Scientist: A tyrosine on one of the target's helices sits amid several nanobody side chains. The target is a P2 response regulator binding domain-containing protein from Desulfosporosinus lacus, and both chains are numbered sequentially.

Target: MMLKQAKNMEREYCITIHFEESGEADNEKALLLLYCMMKFADIIHYYPTDLVSDKECARIIKEEGFRIQFKTRYEPYELRAFFSKKCSFDIDVGI

Starting nanobody: QVQLVESGGGLVQAGGSLKVSCAASGRTLSDYLVAWFRQAPGKEREFVSGISWSGSTLYADSVKGRFTISRDNTKNTVSLQMDSLKPEDTAVYYCAADVVVVDDDGDPVFKEYWGQGTQVTVSS

Predicted starting complex, target first:
């Protein structure tokens, strides 16, 4: 008798993050945000992809935001709790 | 409930290699995000590298291409292989482990554990 394991109920999300003004460069904030998100999600893709302090990268983040595609088992309500309580950046989550 | 112990630090010449390891007791690390941070004298602690429960990795730009993070669930360890070391890599290296738990209000929160650190010194 083979028992099938239920597949992990993962959901895929795409969000855009707009950082508020601070003393840190936006590419450094983006790296720390990715680290924070790895606690609850698998990062699939992010843009801009070169977070080394390039003026073009910082300009793109400032003008268009930092785009992240990820998957996680958590539902949108739980994600709002993660972002609002546990990530110390002011972010606009389009979930 | 999770105890983390770093090992493998020491003195190495510039251009050399060193491997630091983080061993866990109390709980398996297989469900944890595990990361390395470092702190040099007079500086803020900074992120170095992380490995997720699924094996995905992230590196700070300053170490990308030189450092490799890996997980060995059979030994319940996470290691950081550090190649092409530079004097600016001199620091105390800390292991951290994170997992999501539910708090008293039923909300998901992070639970974070830290090791005591291991000194890495790179001489010129």
């Amino acid at each position: 008798m083979m028992l099938k394991q239920a597949k992990n109920m993962e959901r895929e999300y795409c969000i855009t993050i707009h950082f508020e003004e601070s003393g840190e460069a936006d590419n450094e904030k983006a790296l720390l945000l990715l680290y924070c998100m790895m606690k609850f999600a698998d990062i699939i893709h992010y843009y801009p992809t070169d977070l080394v302090s390039d003026k073009e990268c910082a300009r793109i983040i400032k003008e268009e935001g930092f785009r992240i595609q990820f998957k996680t088992r958590y539902e949108p309500y739980e994600l709002r709790a993660f972002f609002s309580k546990k990530c110390s950046f002011d972010i606009d989550v389009g979930i | 409930q999770v105890q983390l112990v770093e090992s493998g630090g020491g003195l190495v010449q510039a251009g050399g290699s060193l491997k630091v390891s983080c061993a866990a007791s109390g709980r398996t690390l297989s469900d944890y995000l595990v990361a390395w941070f470092r702190q040099a004298p007079g500086k803020e602690r900074e992120f170095v590298s992380g490995i997720s429960w699924s094996g995905s990795t992230l590196y700070a730009d300053s170490v990308k291409g030189r450092f490799t993070i890996s997980r060995d669930n059979t030994k319940n360890t996470v290691s950081l292989q550090m190649d092409s070391l530079k004097p600016e890599d001199t620091a105390v290296y800390y292991c951290a482990a994170d997992v999501v738990v539910v708090d008293d209000d039923g909300d998901p929160v992070f639970k974070e554990y830290w090791g005591q650190g291991t000194q890495v010194t790179v001489s010129s």

Colleague: That is target Y35, surrounded by binder L33, A35, F37, F47, L58 and D98. Every structure and outcome here is computed, with no binding measurements behind it. Each design edits the best so far, the parent.

Scientist: Binder S56, in CDR2, grazes target M38 and D42. Is S56Q favourable?

Colleague: Favourable, as predicted, and it becomes the parent. Glutamine packs against target D42 and I43 and hydrogen-bonds to the I43 backbone. Its extra length probably brings that strand within reach.

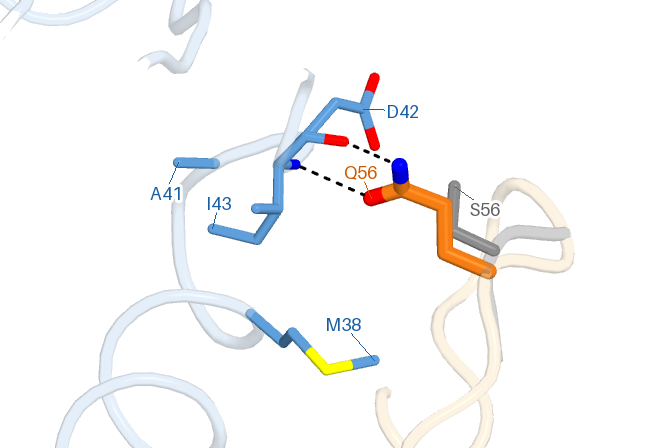
S56Q near target M38, D42 and I43, with the old side chain gray, the new one orange and target residues blue. Here and below, any dashes link polar atoms that lie close in one sampled model; the description keeps to bonds found in a majority of the models.

Scientist: Nearby, S52 only brushes target M38. Is S52N an improvement or a regression?

Colleague: A predicted improvement, so it is kept. Asparagine rests on M38 and hydrogen-bonds to target D42, while binder W53 settles against target K39, F40 and A41. A small amide seems to suit this partly greasy, partly polar spot.

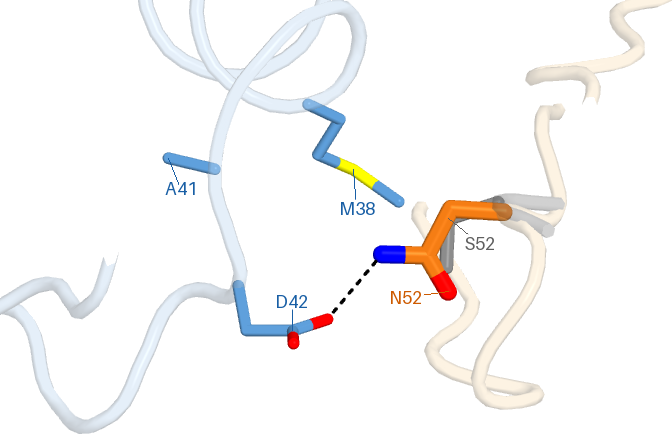
S52N beside target M38, A41 and D42.

Scientist: D107, in CDR3, has no lasting target contact. Where does D107E stand?

Colleague: Level with the parent in the predictions, and not kept. Glutamate merely skims target K85, apparently too little to matter.

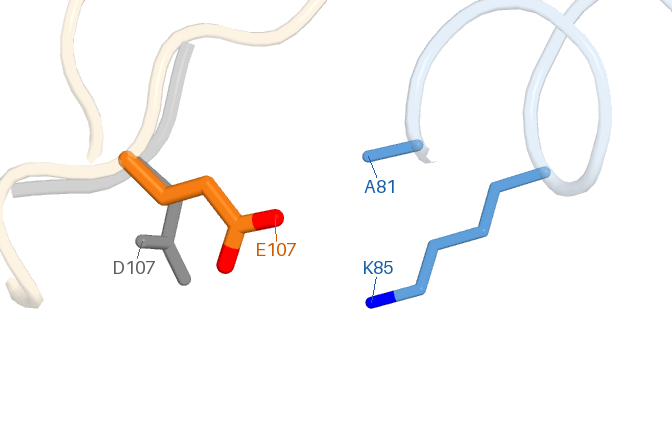
D107E with target A81 and K85.

Scientist: Take D31A/Y32R/S54R/V99P. Of these, only S54 steadily touches the target, hydrogen-bonding to D42. Which way does binding move?

Colleague: Sharply downward in the model, with no reliable pose. Arginine may crowd the serine's site, or proline may distort CDR3, but the edits can't be separated.

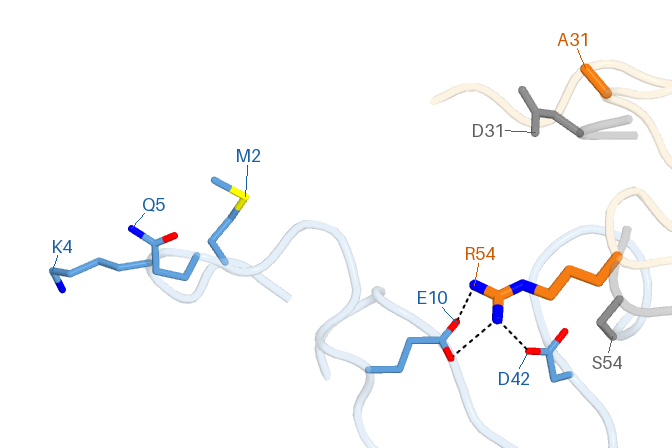
S54R and D31A, shown with target K4, Q5, E10 and D42.

Scientist: In Y32E/N52P/S54R/T57V, N52 and S54 both bond to target D42, N52 and more faintly T57 touch M38, and Y32 is free. Does this impair binding?

Colleague: Yes, predicted binding is badly impaired, and the placement is uncertain. Removing both partners of D42 is a plausible cause, though not an isolated one.

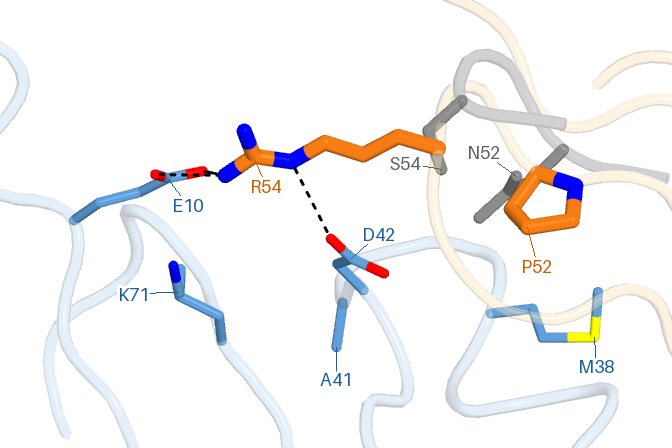
N52P and S54R, shown with target M38, A41 and D42.

Scientist: What is your verdict on L33V/W53S/V102R/K111L? L33, in CDR1, lies against target Y35, M38 and K39, and W53 against M38 through A41. V102 and K111, in CDR3, have no steady partners.

Colleague: Favourable; predicted binding rises, and all four are carried forward. V33 keeps the leucine's partners, S53 and L111 have no steady contact, and R102 forms a salt bridge with target E78. That charge pair may contribute, but the credit belongs to the set.

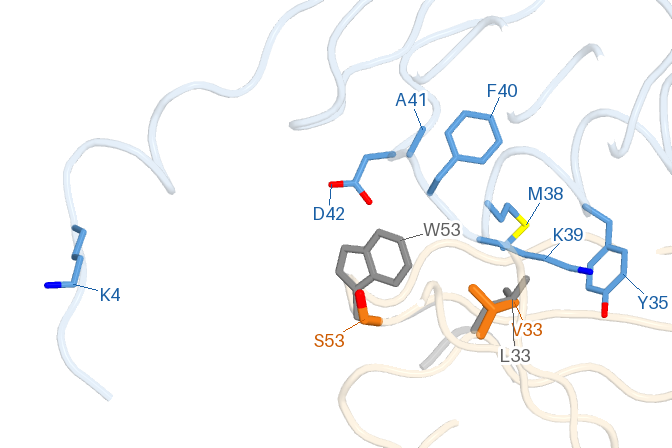
L33V and W53S near target Y35, M38, K39, F40 and A41.

Scientist: Now G50P/D98H/R102V/F110N. G50, in CDR2, grazes target M38. In CDR3, D98 bonds to target Y35 and pairs with K39, R102 pairs with E78, and F110 nestles among C36, K39, F40, F82 and K86. Favourable or not?

Colleague: Unfavourable, by prediction. P50 meets target Y35 and M38, V102 meets Y74 and F82, and H98 keeps the Y35 bond. But both salt bridges vanish and N110 hardly touches anything, which likely outweighs the new packing.

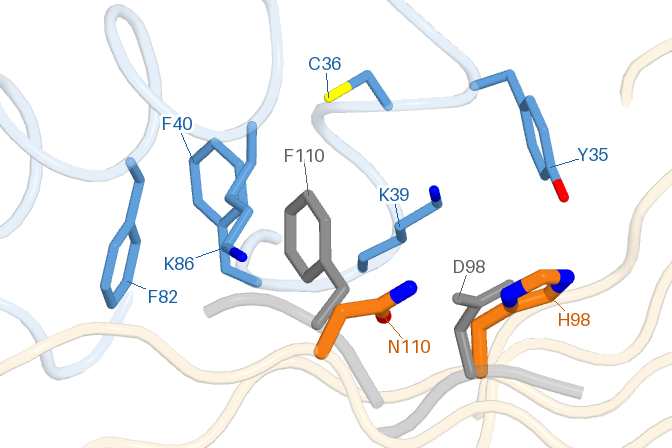
F110N and D98H among target Y35, C36, K39, F40, F82 and K86.

Scientist: How about V33F/Q56S/R102Y/L111K? V33 sits on target Y35, M38 and K39, Q56 on D42 and the I43 backbone, and R102 at E78, while L111 is free. Improvement or regression?

Colleague: A large predicted regression. F33 keeps the same neighbours, S56 bonds to target D42, Y102 bonds to E78, and K111 stays free. Losing the I43 bond and the salt bridge may hurt, and the bulkier F33 might explain why binder A35 leaves target Y35.

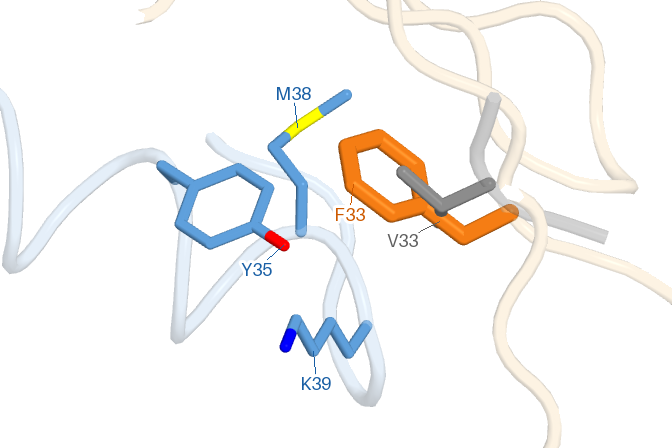
V33F against target Y35, M38 and K39.

Scientist: V100, in CDR3, packs against target F40, Y74 and F82. Where does V100I stand?

Colleague: Level in the model, so valine stays. Isoleucine meets the same three rings, with small gains and losses elsewhere. The patch seems to accept either branched hydrophobe.

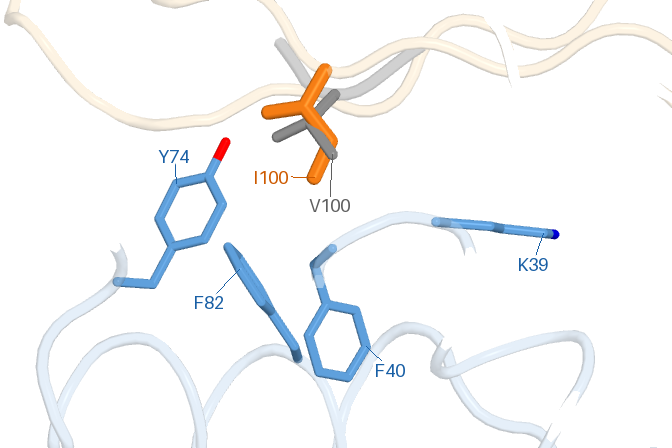
V100I beside target F40, Y74 and F82.

Scientist: Consider G50R/L58Y/V100T/F110Y. G50 skims target M38, and L58 in CDR2 covers L31, L34, Y35 and M38. V100 and F110 share target F40 and F82. Which direction?

Colleague: Steeply downward, the model says, and it finds no trustworthy pose. Three hydrophobic contacts acquire hydroxyls and a glycine becomes a long, charged residue. Any of these could be responsible.

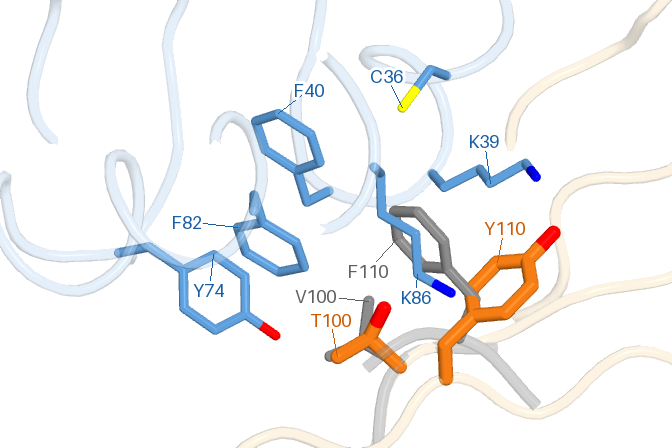
F110Y and V100T laid onto the parent's pose, near target C36, F40, Y74 and F82.

Scientist: In this parent, N52 simply rests on target M38. Does N52Q impair binding?

Colleague: Yes, it is predicted to. Glutamine adds hydrogen bonds to the target backbone at M38 and A41, yet binder S54 loses target D42, and binder V33 loses target Y35 and K39. The longer chain may displace its neighbours.

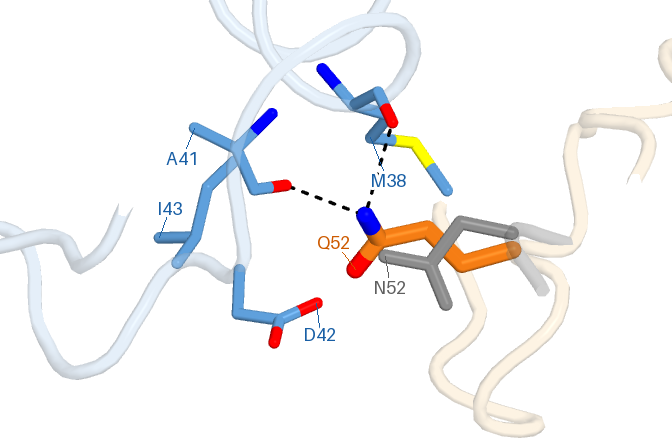
N52Q with target M38, A41 and D42.

Scientist: Your verdict on A35I/N52Y/S54K/V100L? Binder A35 touches target Y35, N52 touches M38, S54 bonds to D42, and V100 sits on F40, Y74 and F82.

Colleague: Strongly unfavourable for predicted binding, with no dependable pose. Every edit enlarges a contacting side chain, so crowding is plausible, though no single culprit emerges.

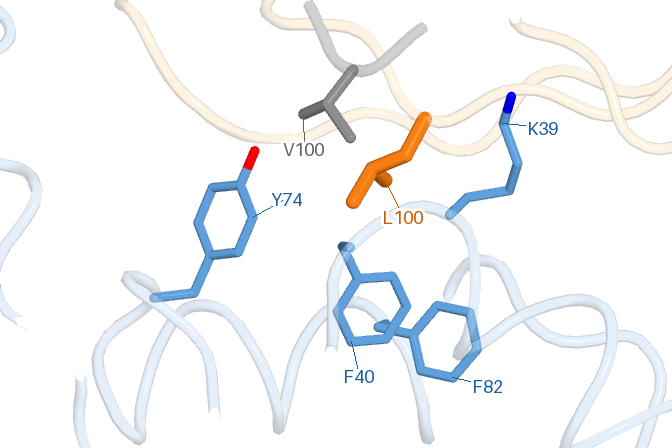
V100L near target F40, Y74 and F82.

Scientist: Is N52F alone favourable, replacing the asparagine on target M38?

Colleague: Very unfavourable in the predictions. The pose shifts, and F52 just brushes target Y35. Binder S54 and Q56 lose target D42, and framework F47 loses target L31. As with glutamine, the position seems short of room.

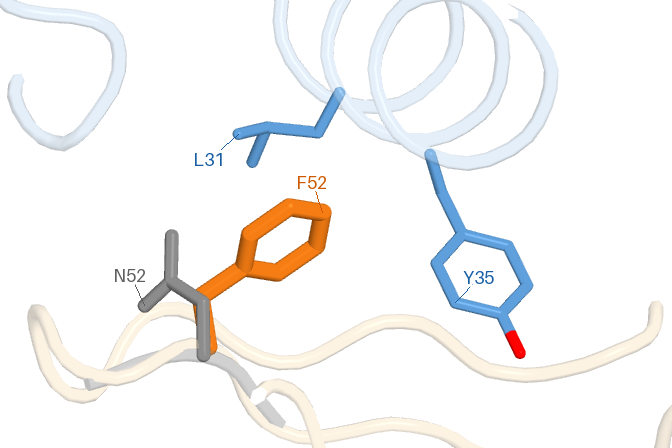
N52F with target L31 and Y35, the old binder laid onto the new pose.

Scientist: Y59, in CDR2, lightly touches target L31. Is Y59M an improvement or a regression?

Colleague: Neither; it is modelled on par, and the parent stands. Methionine touches L31 just as lightly, suggesting a peripheral position.

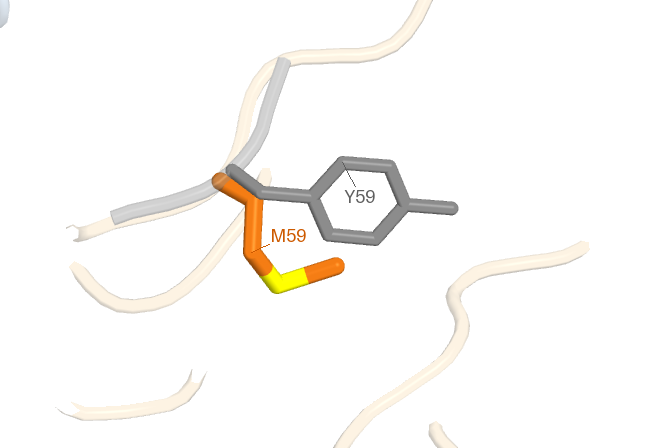
Y59M, with no target residue close enough to draw.

Scientist: D107 now grazes target K85. Where does D107E stand against this parent?

Colleague: Level again by prediction, and not adopted. Glutamate skims target A81 instead, forming no salt bridge.

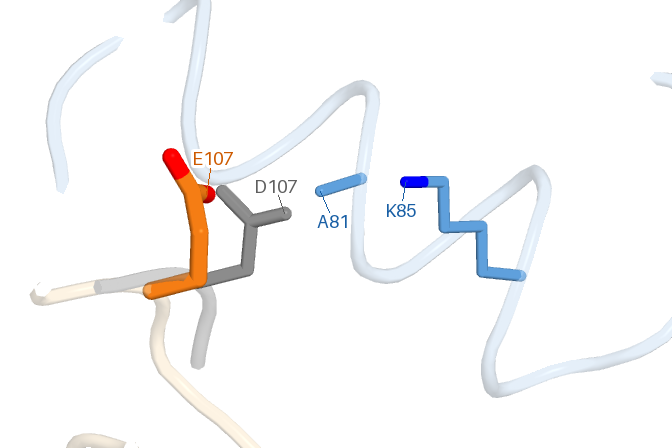
D107E near target A81 and K85.

Scientist: F110 sits among target C36, K39, F40, F82 and K86. Which way does F110K move binding?

Colleague: Downward, as computed. The ring's packing goes, lysine lands near the positive target K39, and binder D98 loses its salt bridge there. Lost hydrophobic contact and repulsion probably both count.

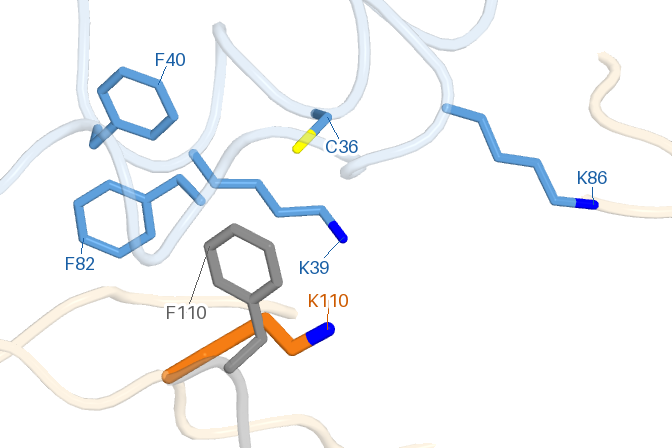
F110K among target C36, K39, F40, F82 and K86.

Scientist: Q56 lies against target D42 and bonds to the I43 backbone. Does Q56E impair binding?

Colleague: Yes, severely in the model. Glutamate keeps both contacts but puts a negative charge beside D42. With the shape nearly unchanged, repulsion is the likely cause.

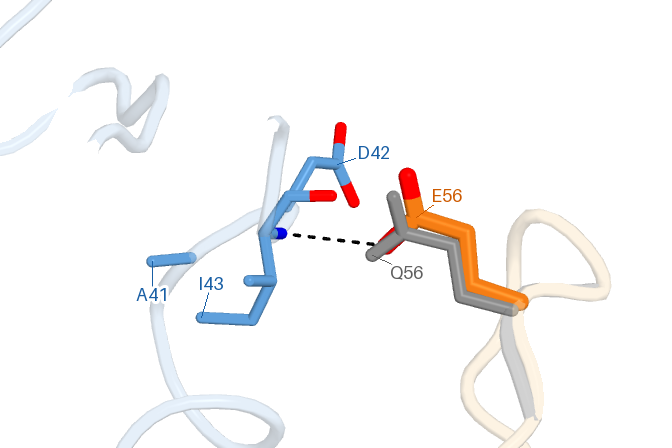
Q56E beside target D42 and I43.

Scientist: T57, in CDR2, brushes target M38. Your verdict on T57S?

Colleague: Neutral; predicted binding is flat, and threonine stays. Serine brushes M38 too, so the methyl group seems to add little.

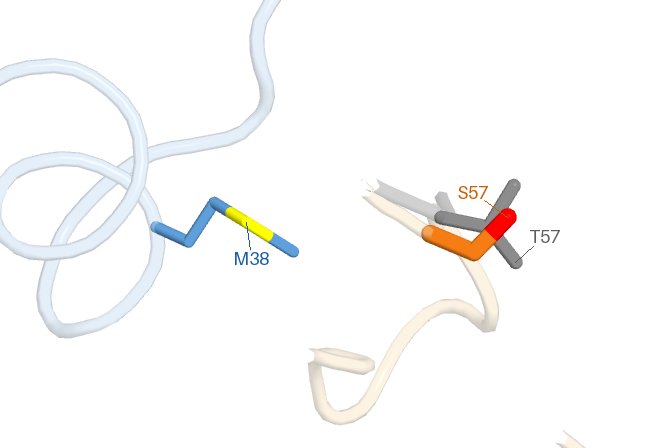
T57S near target M38.

Scientist: And Q56N, at the glutamine touching target D42 and I43. Is that favourable?

Colleague: Unfavourable, the model indicates. Asparagine only skims target M38, D42 and I43, and the backbone bond is gone. Like serine, it appears too short.

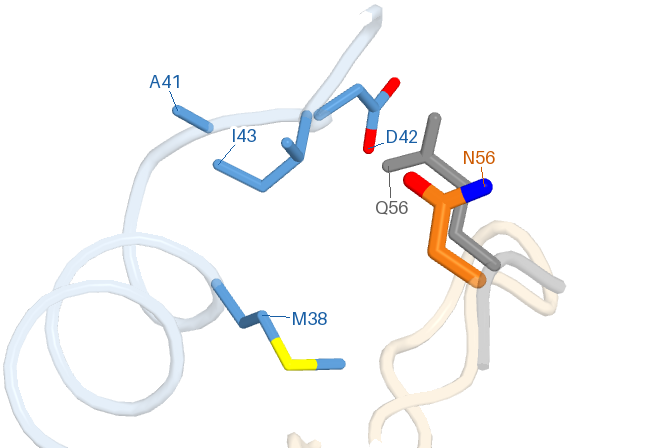
Q56N near target M38, D42 and I43.

Scientist: Which design comes out best?

Colleague: L33V/S52N/W53S/S56Q/V102R/K111L. It is predicted to bind far better than the start, with moderate confidence in its interface.

Its sequence: QVQLVESGGGLVQAGGSLKVSCAASGRTLSDYVVAWFRQAPGKEREFVSGINSSGQTLYADSVKGRFTISRDNTKNTVSLQMDSLKPEDTAVYYCAADVVVRDDDGDPVFLEYWGQGTQVTVSS

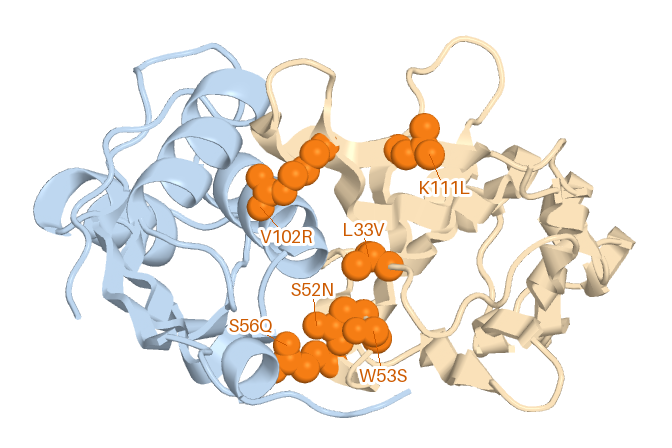
The final complex, target pale blue and binder pale orange, with side chains that differ from the start as orange spheres.

Scientist: So what does this target want?

Colleague: The predictions favor hydrophobic cover over target L31, Y35 and M38, supplied by binder V33, A35, F37, F47 and L58. Around target F40 and F82, they favor phenylalanine at binder 110 and valine or isoleucine at 100, with P108 alongside. Near target D42, they favor neutral polar residues of the right length: asparagine at binder 52 and glutamine at 56, beside the hydrogen-bonding S54. Binder D98 and R102 pair with target K39 and E78, though neither is tested alone.

They disfavor residues larger than asparagine at binder 52, a shorter or acidic one at 56, and lysine at 110. The modest edits at 57, 59 and 107 make little predicted difference.